Interviewer: The target is a DUF6378 domain-containing protein.

Its sequence is: MKNREHFLREAEELINGPRAEDYGPALVNHERIATIWNVLLRSKLLKQITPTEVTAMMIGLKLARLAEDMHKDDSWVDIIGYAALGGEISNDEKETSV

The starting minibinder is: EDYQEELLENAVALLESLREYVEEEEDEEELSPDFAEHLAVGNEALDRLEELAESGDPDDPEDQEEVEEFGAPFAAFIVYAFDRYPGFAMSRN

Predicted complex (target, then binder):
């Protein structure tokens, strides 16, 4: 039986992996893909894409998957995971902004 | 200074990090055929970007266009990899 606690636990396992650390490879990888997108889109963007915005776009991808099939449990789990990651990255961006 | 070099540095680092993650998650011979096909696309795109960085002219419009032509498929591959391996995308490890 899959209840709301099941989906929260599944998302937590994705975020924490085998061992939790502050912010690690996920932040770095989102920074890298944001940089790549900023290079590719440089002539079209008014402002640069932030790593937080990358997580928001990944949520958008998962919503598109749900539009095909609203019963894709993995997409629901992933949305929770990206939302939590996006919140954490957003706080990290505030701390590194001077 | 050079947008081609900035793109390449980040692309290489992402692919290397992804390879390390995938090697920990999968036996070498057990990659899904679908992921293997996407990985081949990503590797080919990166090879082309490396060739441009070594011998291309960043001021040449044709080379600029090629960076975008191969950079976009690489970025799409990385999004696919995030989707296939959500732990790579989200984990603090």
């Amino acid at each position: 039986m899959k209840n709301r606690e099941h989906f929260l636990r599944e998302a937590e396992e994705l975020i924490n992996g085998p061992r939790a650390e502050d912010y690690g490879p996920a932040l770095v990888n989102h920074e890298r893909i944001a940089t790549i997108w900023n290079v590719l889109l440089r002539s079209k963007l008014l402002k640069q894409i932030t790593p937080t915005e990358v997580t928001a776009m990944m949520i958008g991808l998962k919503l598109a998957r749900l539009a095909e099939d609203m019963h894709k449990d993995d997409s629901w789990v992933d949305i929770i995971g990206y939302a939590a990651l996006g919140g954490e990255i957003s706080n990290d961006e505030k701390e590194t902004s001077v | 200074e050079d947008y081609q070099e900035e793109l390449l540095e980040n692309a290489v680092a992402l692919l290397e990090s992804l390879r390390e993650y995938v090697e920990e998650e999968e036996d070498e011979e057990e990659l899904s055929p679908d992921f293997a096909e996407h990985l081949a696309v990503g590797n080919e795109a990166l090879d082309r970007l490396e060739e441009l960085a070594e011998s291309g002219d960043p001021d040449d419009p044709e080379d600029q266009e090629e960076v975008e032509e191969f950079g976009a498929p690489f970025a799409a591959f990385i999004v696919y990899a995030f989707d296939r391996y959500p732990g790579f995308a989200m984990s603090r490890n």

All structures and binding effects discussed here are computed predictions rather than measurements.

How does the first candidate fare, with Tyr3Asp and Ala89Pro in the binder?

Designer: It underperforms the starting design in silico. Asp3 forms a salt bridge with target Arg42, but Pro89 only grazes target Tyr82, against which alanine rested. Proline may distort its helix, though either substitution could be responsible.

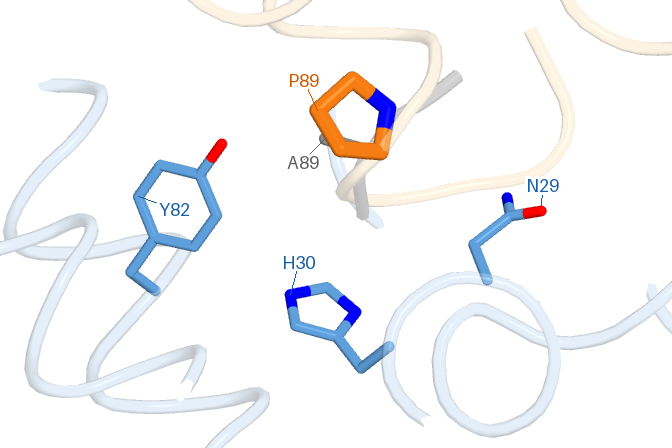
Ala89Pro near target Asn29, His30 and Tyr82, with the old side chain gray, the new one orange and target residues blue. Throughout, dashed lines are the polar contacts of just the one model drawn; the text goes by what most predictions agree on, which may be fewer bonds.

Interviewer: What about Arg84Gln with Ala89Pro?

Designer: The calculation strongly disfavors it against the start. Binder position 84 has no stable target contact either way, while Pro89 again loosens the packing against target Tyr82. Binder Phe74 and Phe82 also lose touch with target Ile36 and His30, respectively.

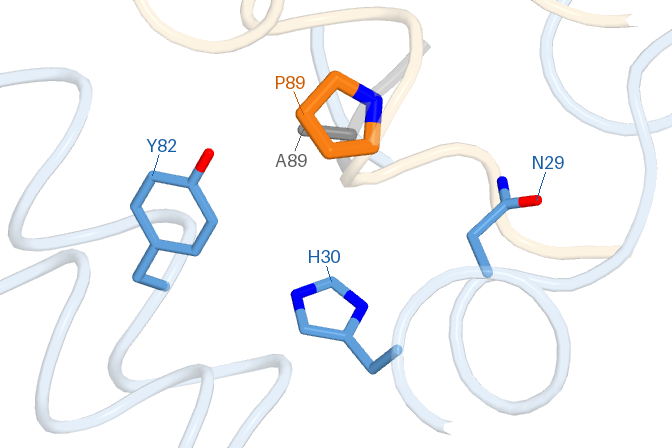
Ala89Pro beside target Asn29, His30 and Tyr82.

Interviewer: And Tyr3Lys, Ala11Leu and Leu14Phe?

Designer: That candidate is far less likely to bind, by the model, and has no reliable placement on the target. Binder Leu14 originally lies against target Asn29 and Arg32, with binder Ala11 skimming target Ile36. Enlarging both may crowd this face of the first helix.

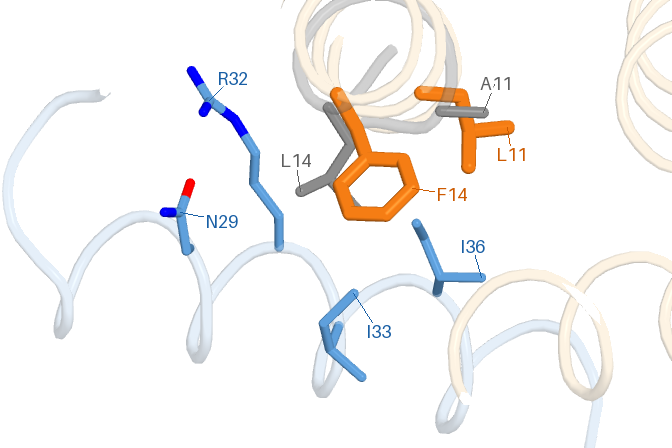
Leu14Phe and Ala11Leu with target Asn29, Arg32, Ile33 and Ile36.

Interviewer: What happens with Tyr3Asp, Ile78Met and Ala89Pro?

Designer: They underperform badly in silico. Asp3 pairs with target Arg42, but Met78 gives up isoleucine's contact with target Ile33, and Pro89 hardly reaches target Tyr82. The salt bridge seems unable to offset the lost packing.

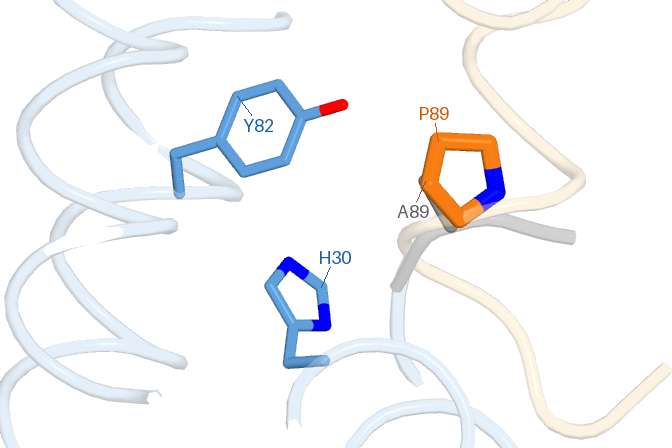
Ala89Pro with target His30 and Tyr82.

Interviewer: How about Phe74Lys and Ala89Glu?

Designer: The pair is heavily disfavored by the calculation, with no dependable bound structure. The original residues meet target Ile36 and Tyr82, respectively, so the cost may come from putting charges into nonpolar contacts.

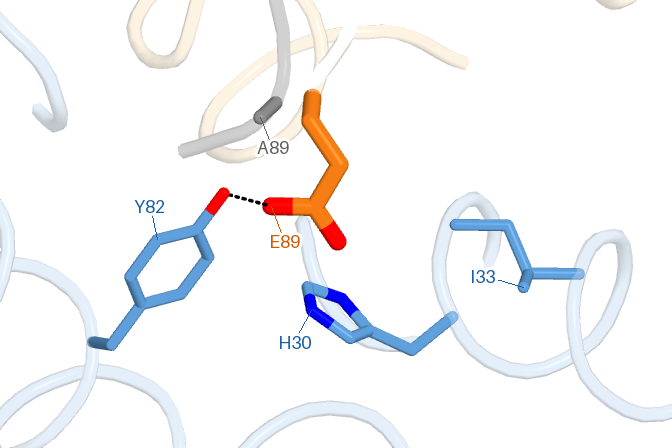
Ala89Glu near target His30, Ile33 and Tyr82.

Interviewer: And Tyr3Asp, Glu68Asp and Ser91Tyr?

Designer: By the model, binding is much less likely. Tyr91 keeps the backbone hydrogen bond to target Ala26 and adds contacts with target Ala20 and Tyr23. Asp68, like glutamate, only brushes target Leu40. Asp3 trades tyrosine's packing against target Val39 and Arg42 for a salt bridge, possibly a poor exchange.

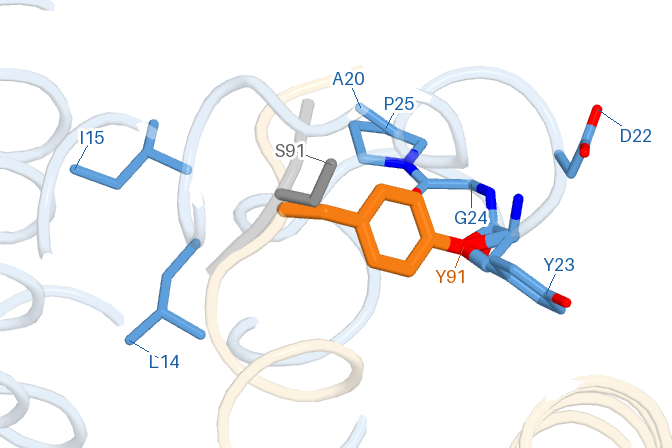
Ser91Tyr among target residues including Ala20 and Tyr23.

Interviewer: What do Tyr3Phe, Phe82Asn and Met90His do?

Designer: They greatly underperform in silico, leaving the complex uncertain. Binder Phe82 originally contacts target Asn29, His30 and Met58, while binder Met90 nestles among target Leu14, Asp78, Gly81 and Tyr82. More polar replacements probably suit these sites poorly.

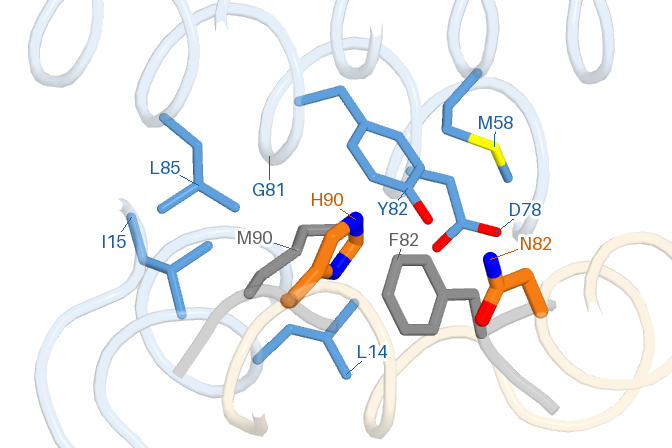
Met90His and Phe82Asn with target Leu14, Met58, Gly81 and Tyr82.

Interviewer: What about Asn10Leu, Ala13Gln and Ala89Asp?

Designer: The calculation strongly disfavors them and finds no convincing arrangement. Leu10 cannot reproduce asparagine's side-chain hydrogen bonding, Gln13 adds bulk where alanine met target Arg32, and Asp89 brings charge to the site facing target Tyr82. Any of these could matter.

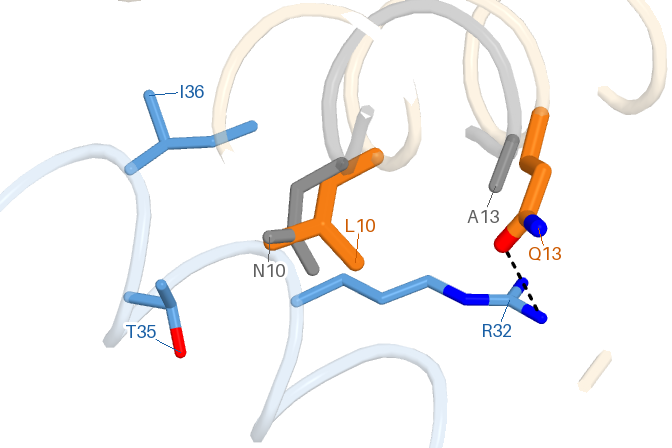
Asn10Leu and Ala13Gln beside target Arg32, Thr35 and Ile36.

Interviewer: And Asn10Ala, Ala13Gly and Met90Leu?

Designer: This candidate outperforms the start in silico and becomes the running best, so all three carry forward. Ala10 still fits against target Arg32, Thr35 and Ile36. The hydrogen bond to Arg32 now comes from the Gly13 backbone, and binder Ser17 gains one to target Asn29. Smaller residues may let the helix settle closer. Leu90 occupies methionine's site, exchanging target Asp78 for the hydrophobic Leu85. No substitution can be credited alone.

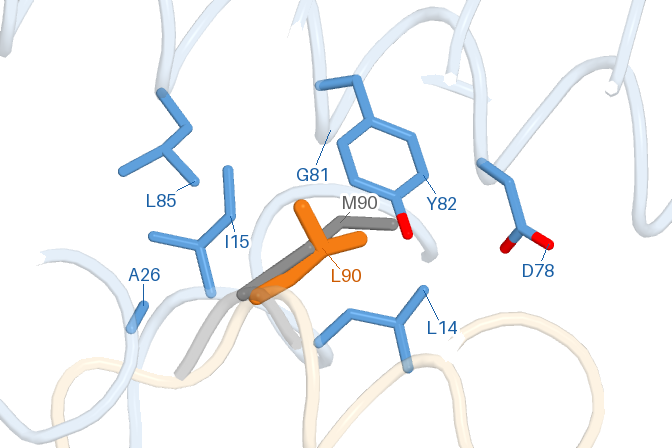
Met90Leu among target Leu14, Asp78, Gly81, Tyr82 and Leu85.

Interviewer: From there, what about Ala10Phe, Val79Ile and Asn93Asp?

Designer: Binding is far less likely than for the running best, by the model, and no trustworthy complex emerges. Phenylalanine may overfill alanine's space against target Arg32, Thr35 and Ile36, though the other substitutions could contribute.

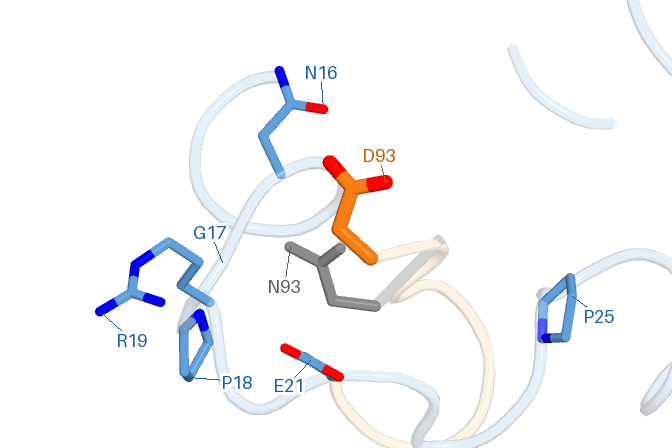
Asn93Asp near target Pro18, Arg19, Glu21 and Pro25.

Interviewer: How do Tyr3Asn, Ser17Ile and Asn93Tyr fare?

Designer: They underperform by a wide margin in silico. Ile17 reaches target Tyr23, and Tyr93 meets target Ala20, Glu21 and Gly24. However, the hydrogen bonds to target Asn29 and Arg32 disappear, and Asn3 loses target Arg42. Those losses may outweigh the new loop contacts.

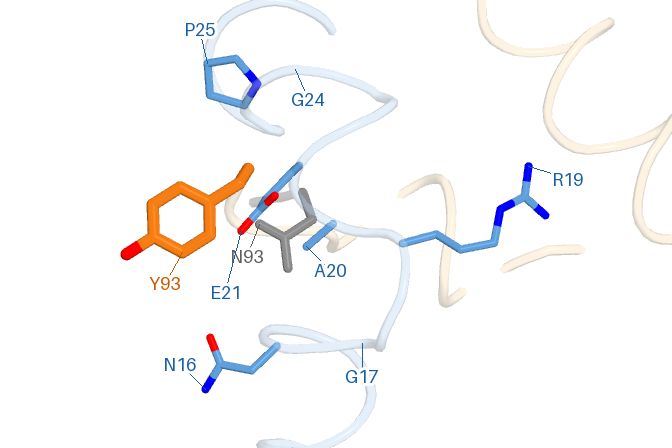
Asn93Tyr with target Ala20, Glu21 and Gly24.

Interviewer: And Phe74Tyr with Ala89Pro?

Designer: That is disfavored by the calculation. Both positions keep their target partners, Ile36 and Tyr82, but binder Phe82 loses target His30 and binder Leu90 loses target Leu85. Proline may be disturbing its neighbors.

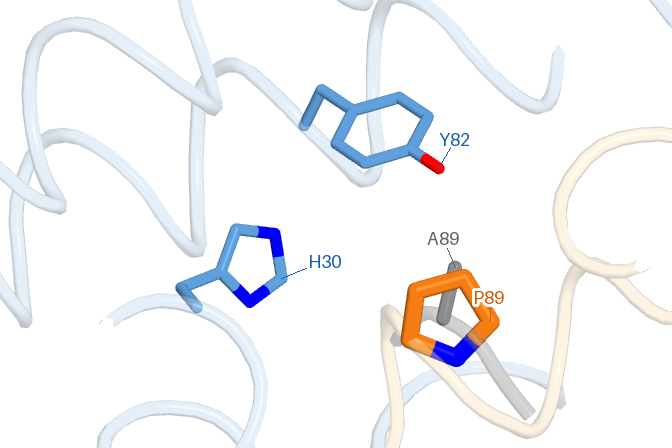
Ala89Pro next to target His30 and Tyr82.

Interviewer: What of Leu14Met, Phe82Trp and Asn93His?

Designer: The model makes this candidate much less likely to bind. Met14 keeps leucine's contacts, His93 only skims the target, and Trp82 adds target Asn29 and Ile33. Yet binder Ser17 loses its bond to Asn29, and binder Ala10 leaves target Ile36. The larger ring may displace the first helix.

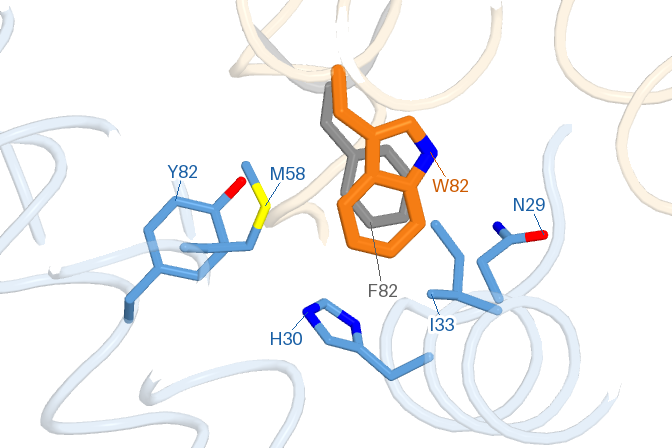
Phe82Trp among target Asn29, His30, Ile33 and Met58.

Interviewer: And Tyr3Gly, Phe82Leu and Asn93Leu?

Designer: They underperform severely in silico. Gly3 has no side chain to lay against target Val39 and Arg42, Leu82 keeps target Met58 but loses His30, and Leu93 makes only glancing contacts. Binder Phe74 and Ile78 also disengage, and new salt bridges to target Arg19 apparently cannot compensate.

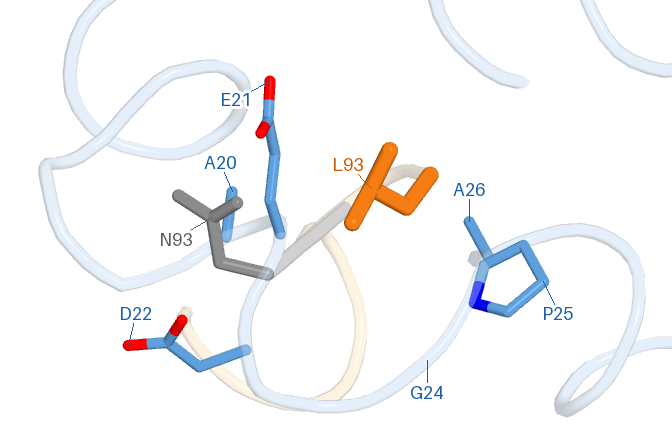
Asn93Leu near target Pro25 and Ala26, with the old binder overlaid on the new pose.

Interviewer: What happens with Tyr3Leu and Arg92Gln?

Designer: The calculation disfavors them. Leu3 preserves the packing against target Val39 and Arg42. Gln92 retains hydrogen bonds to target Ile15 and Asn16, but loses those to target Glu21 and Gly24, along with the salt bridge to target Glu88. Arginine's charge and reach probably matter.

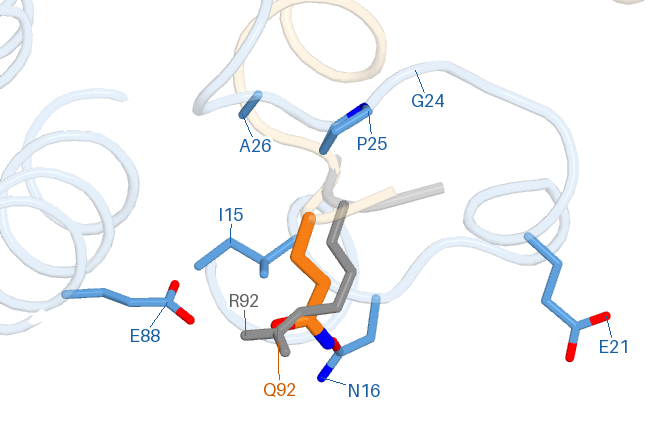
Arg92Gln with target Ile15, Asn16, Glu21, Gly24 and Glu88.

Interviewer: How about Glu6Lys and Glu68His?

Designer: This candidate is more likely to bind, by the model, and both substitutions join the running best. Lys6 largely withdraws from target Thr35. His68 rests against target Leu40, which glutamate hardly reached, and hydrogen-bonds to its backbone. Binder Leu7 also gains Leu40. That closer fit plausibly explains the gain, though neither substitution is tested alone.

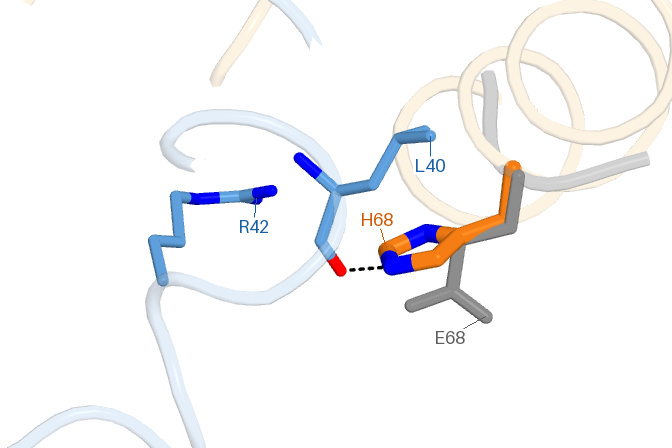
Glu68His beside target Leu40 and Arg42.

Interviewer: And Ala11Ser with Glu25Lys?

Designer: It underperforms the new running best in silico. Ser11, like alanine, just brushes target Ile36, while Lys25 loses glutamate's contact with target Pro18. Contacts with target Arg19, Ala26 and Leu40 also drop away elsewhere, suggesting a broader shift.

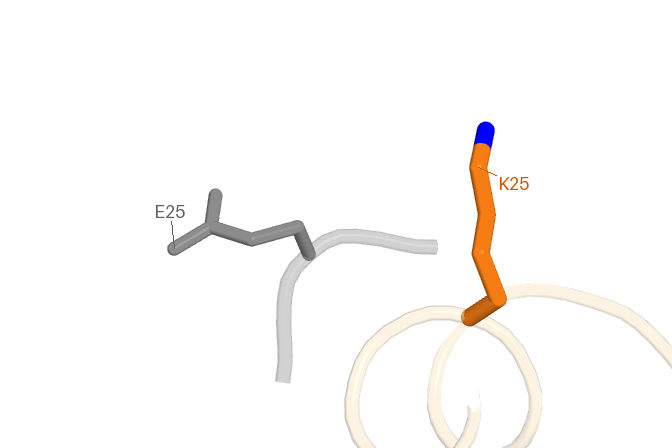
Glu25Lys with the old binder overlaid on the new pose and no target residue close enough to draw.

Interviewer: What about Pro86Ala, Phe88Val and Ala89Tyr?

Designer: They are strongly disfavored by the calculation, with no credible placement. Ala86 may sacrifice proline's fit against target Leu14 and Asp78, and Tyr89 may be too large beside target Tyr82. Binder Phe88 had little contact to lose.

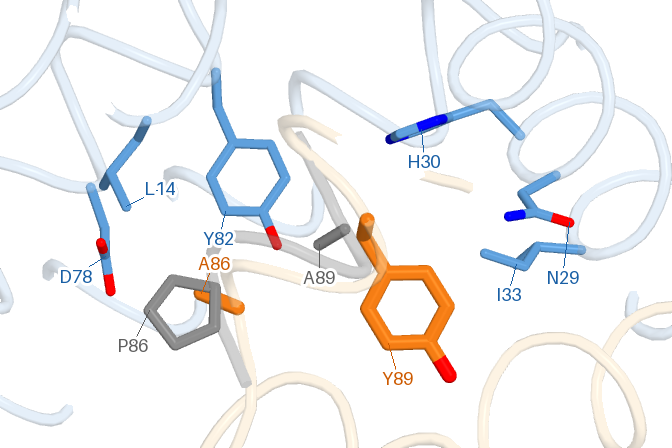
Ala89Tyr and Pro86Ala near target Leu14, His30, Asp78 and Tyr82.

Interviewer: And Asp2Asn, Pro33Asp and Ala75Asn?

Designer: By the model, binding is about equally likely, so the running best stays. Binder positions 2 and 33 make no lasting target contact before or after. Asn75 turns alanine's faint contacts into packing against target Ile36 and Leu40 and a hydrogen bond to target Trp37. The contacts don't explain the lack of gain.

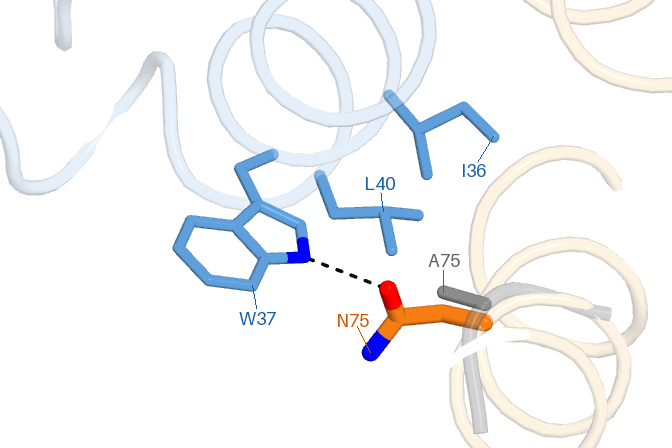
Ala75Asn with target Ile36, Trp37 and Leu40.

Interviewer: Which design comes out best overall?

Designer: The one carrying Glu6Lys, Asn10Ala, Ala13Gly, Glu68His and Met90Leu. It outperforms the start in silico, with a confidently predicted interface.

Its sequence is: EDYQEKLLEAAVGLLESLREYVEEEEDEEELSPDFAEHLAVGNEALDRLEELAESGDPDDPEDQEEVHEFGAPFAAFIVYAFDRYPGFALSRN

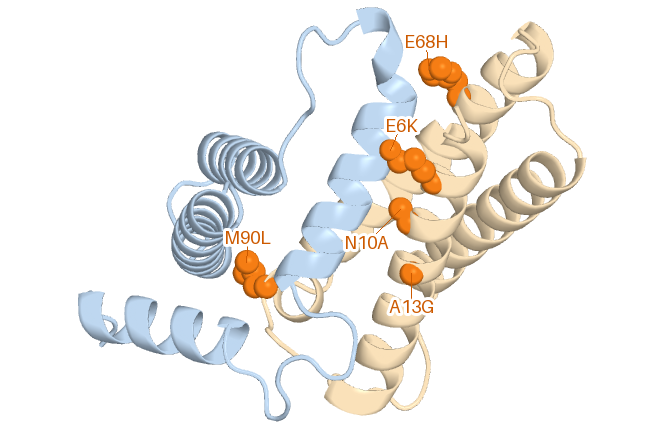
The final complex, with the target pale blue, the binder pale orange and side chains that differ from the start as orange spheres.

Interviewer: What does this target want from a binder?

Designer: Since substitutions come in groups, the preferences are inferences. On the binder's first helix, the predictions favor small residues at 10 and 13 opposite target Arg32, Tyr3 against target Val39 and Arg42, leucines at 7 and 14, and Ser17 bonding to target Asn29.

On the third helix, they favor His68 at target Leu40 and hydrophobic Phe74, Ile78 and Phe82 against target Ile36, Ile33 and Met58. Binder Asp83, never varied, pairs with target Lys62 and Arg65. Further along the binder, they favor Pro86 against target Leu14, small Ala89 and nonpolar Leu90 around target Tyr82, and positive Arg92 reaching target Glu88.

They disfavor candidates with bulk at binder position 10, replacements for Phe82, or proline, acidic residues or a large ring at 89. Extra contacts with the target loop around Ala20 and Tyr23 bring no predicted benefit when existing packing or hydrogen bonds are lost.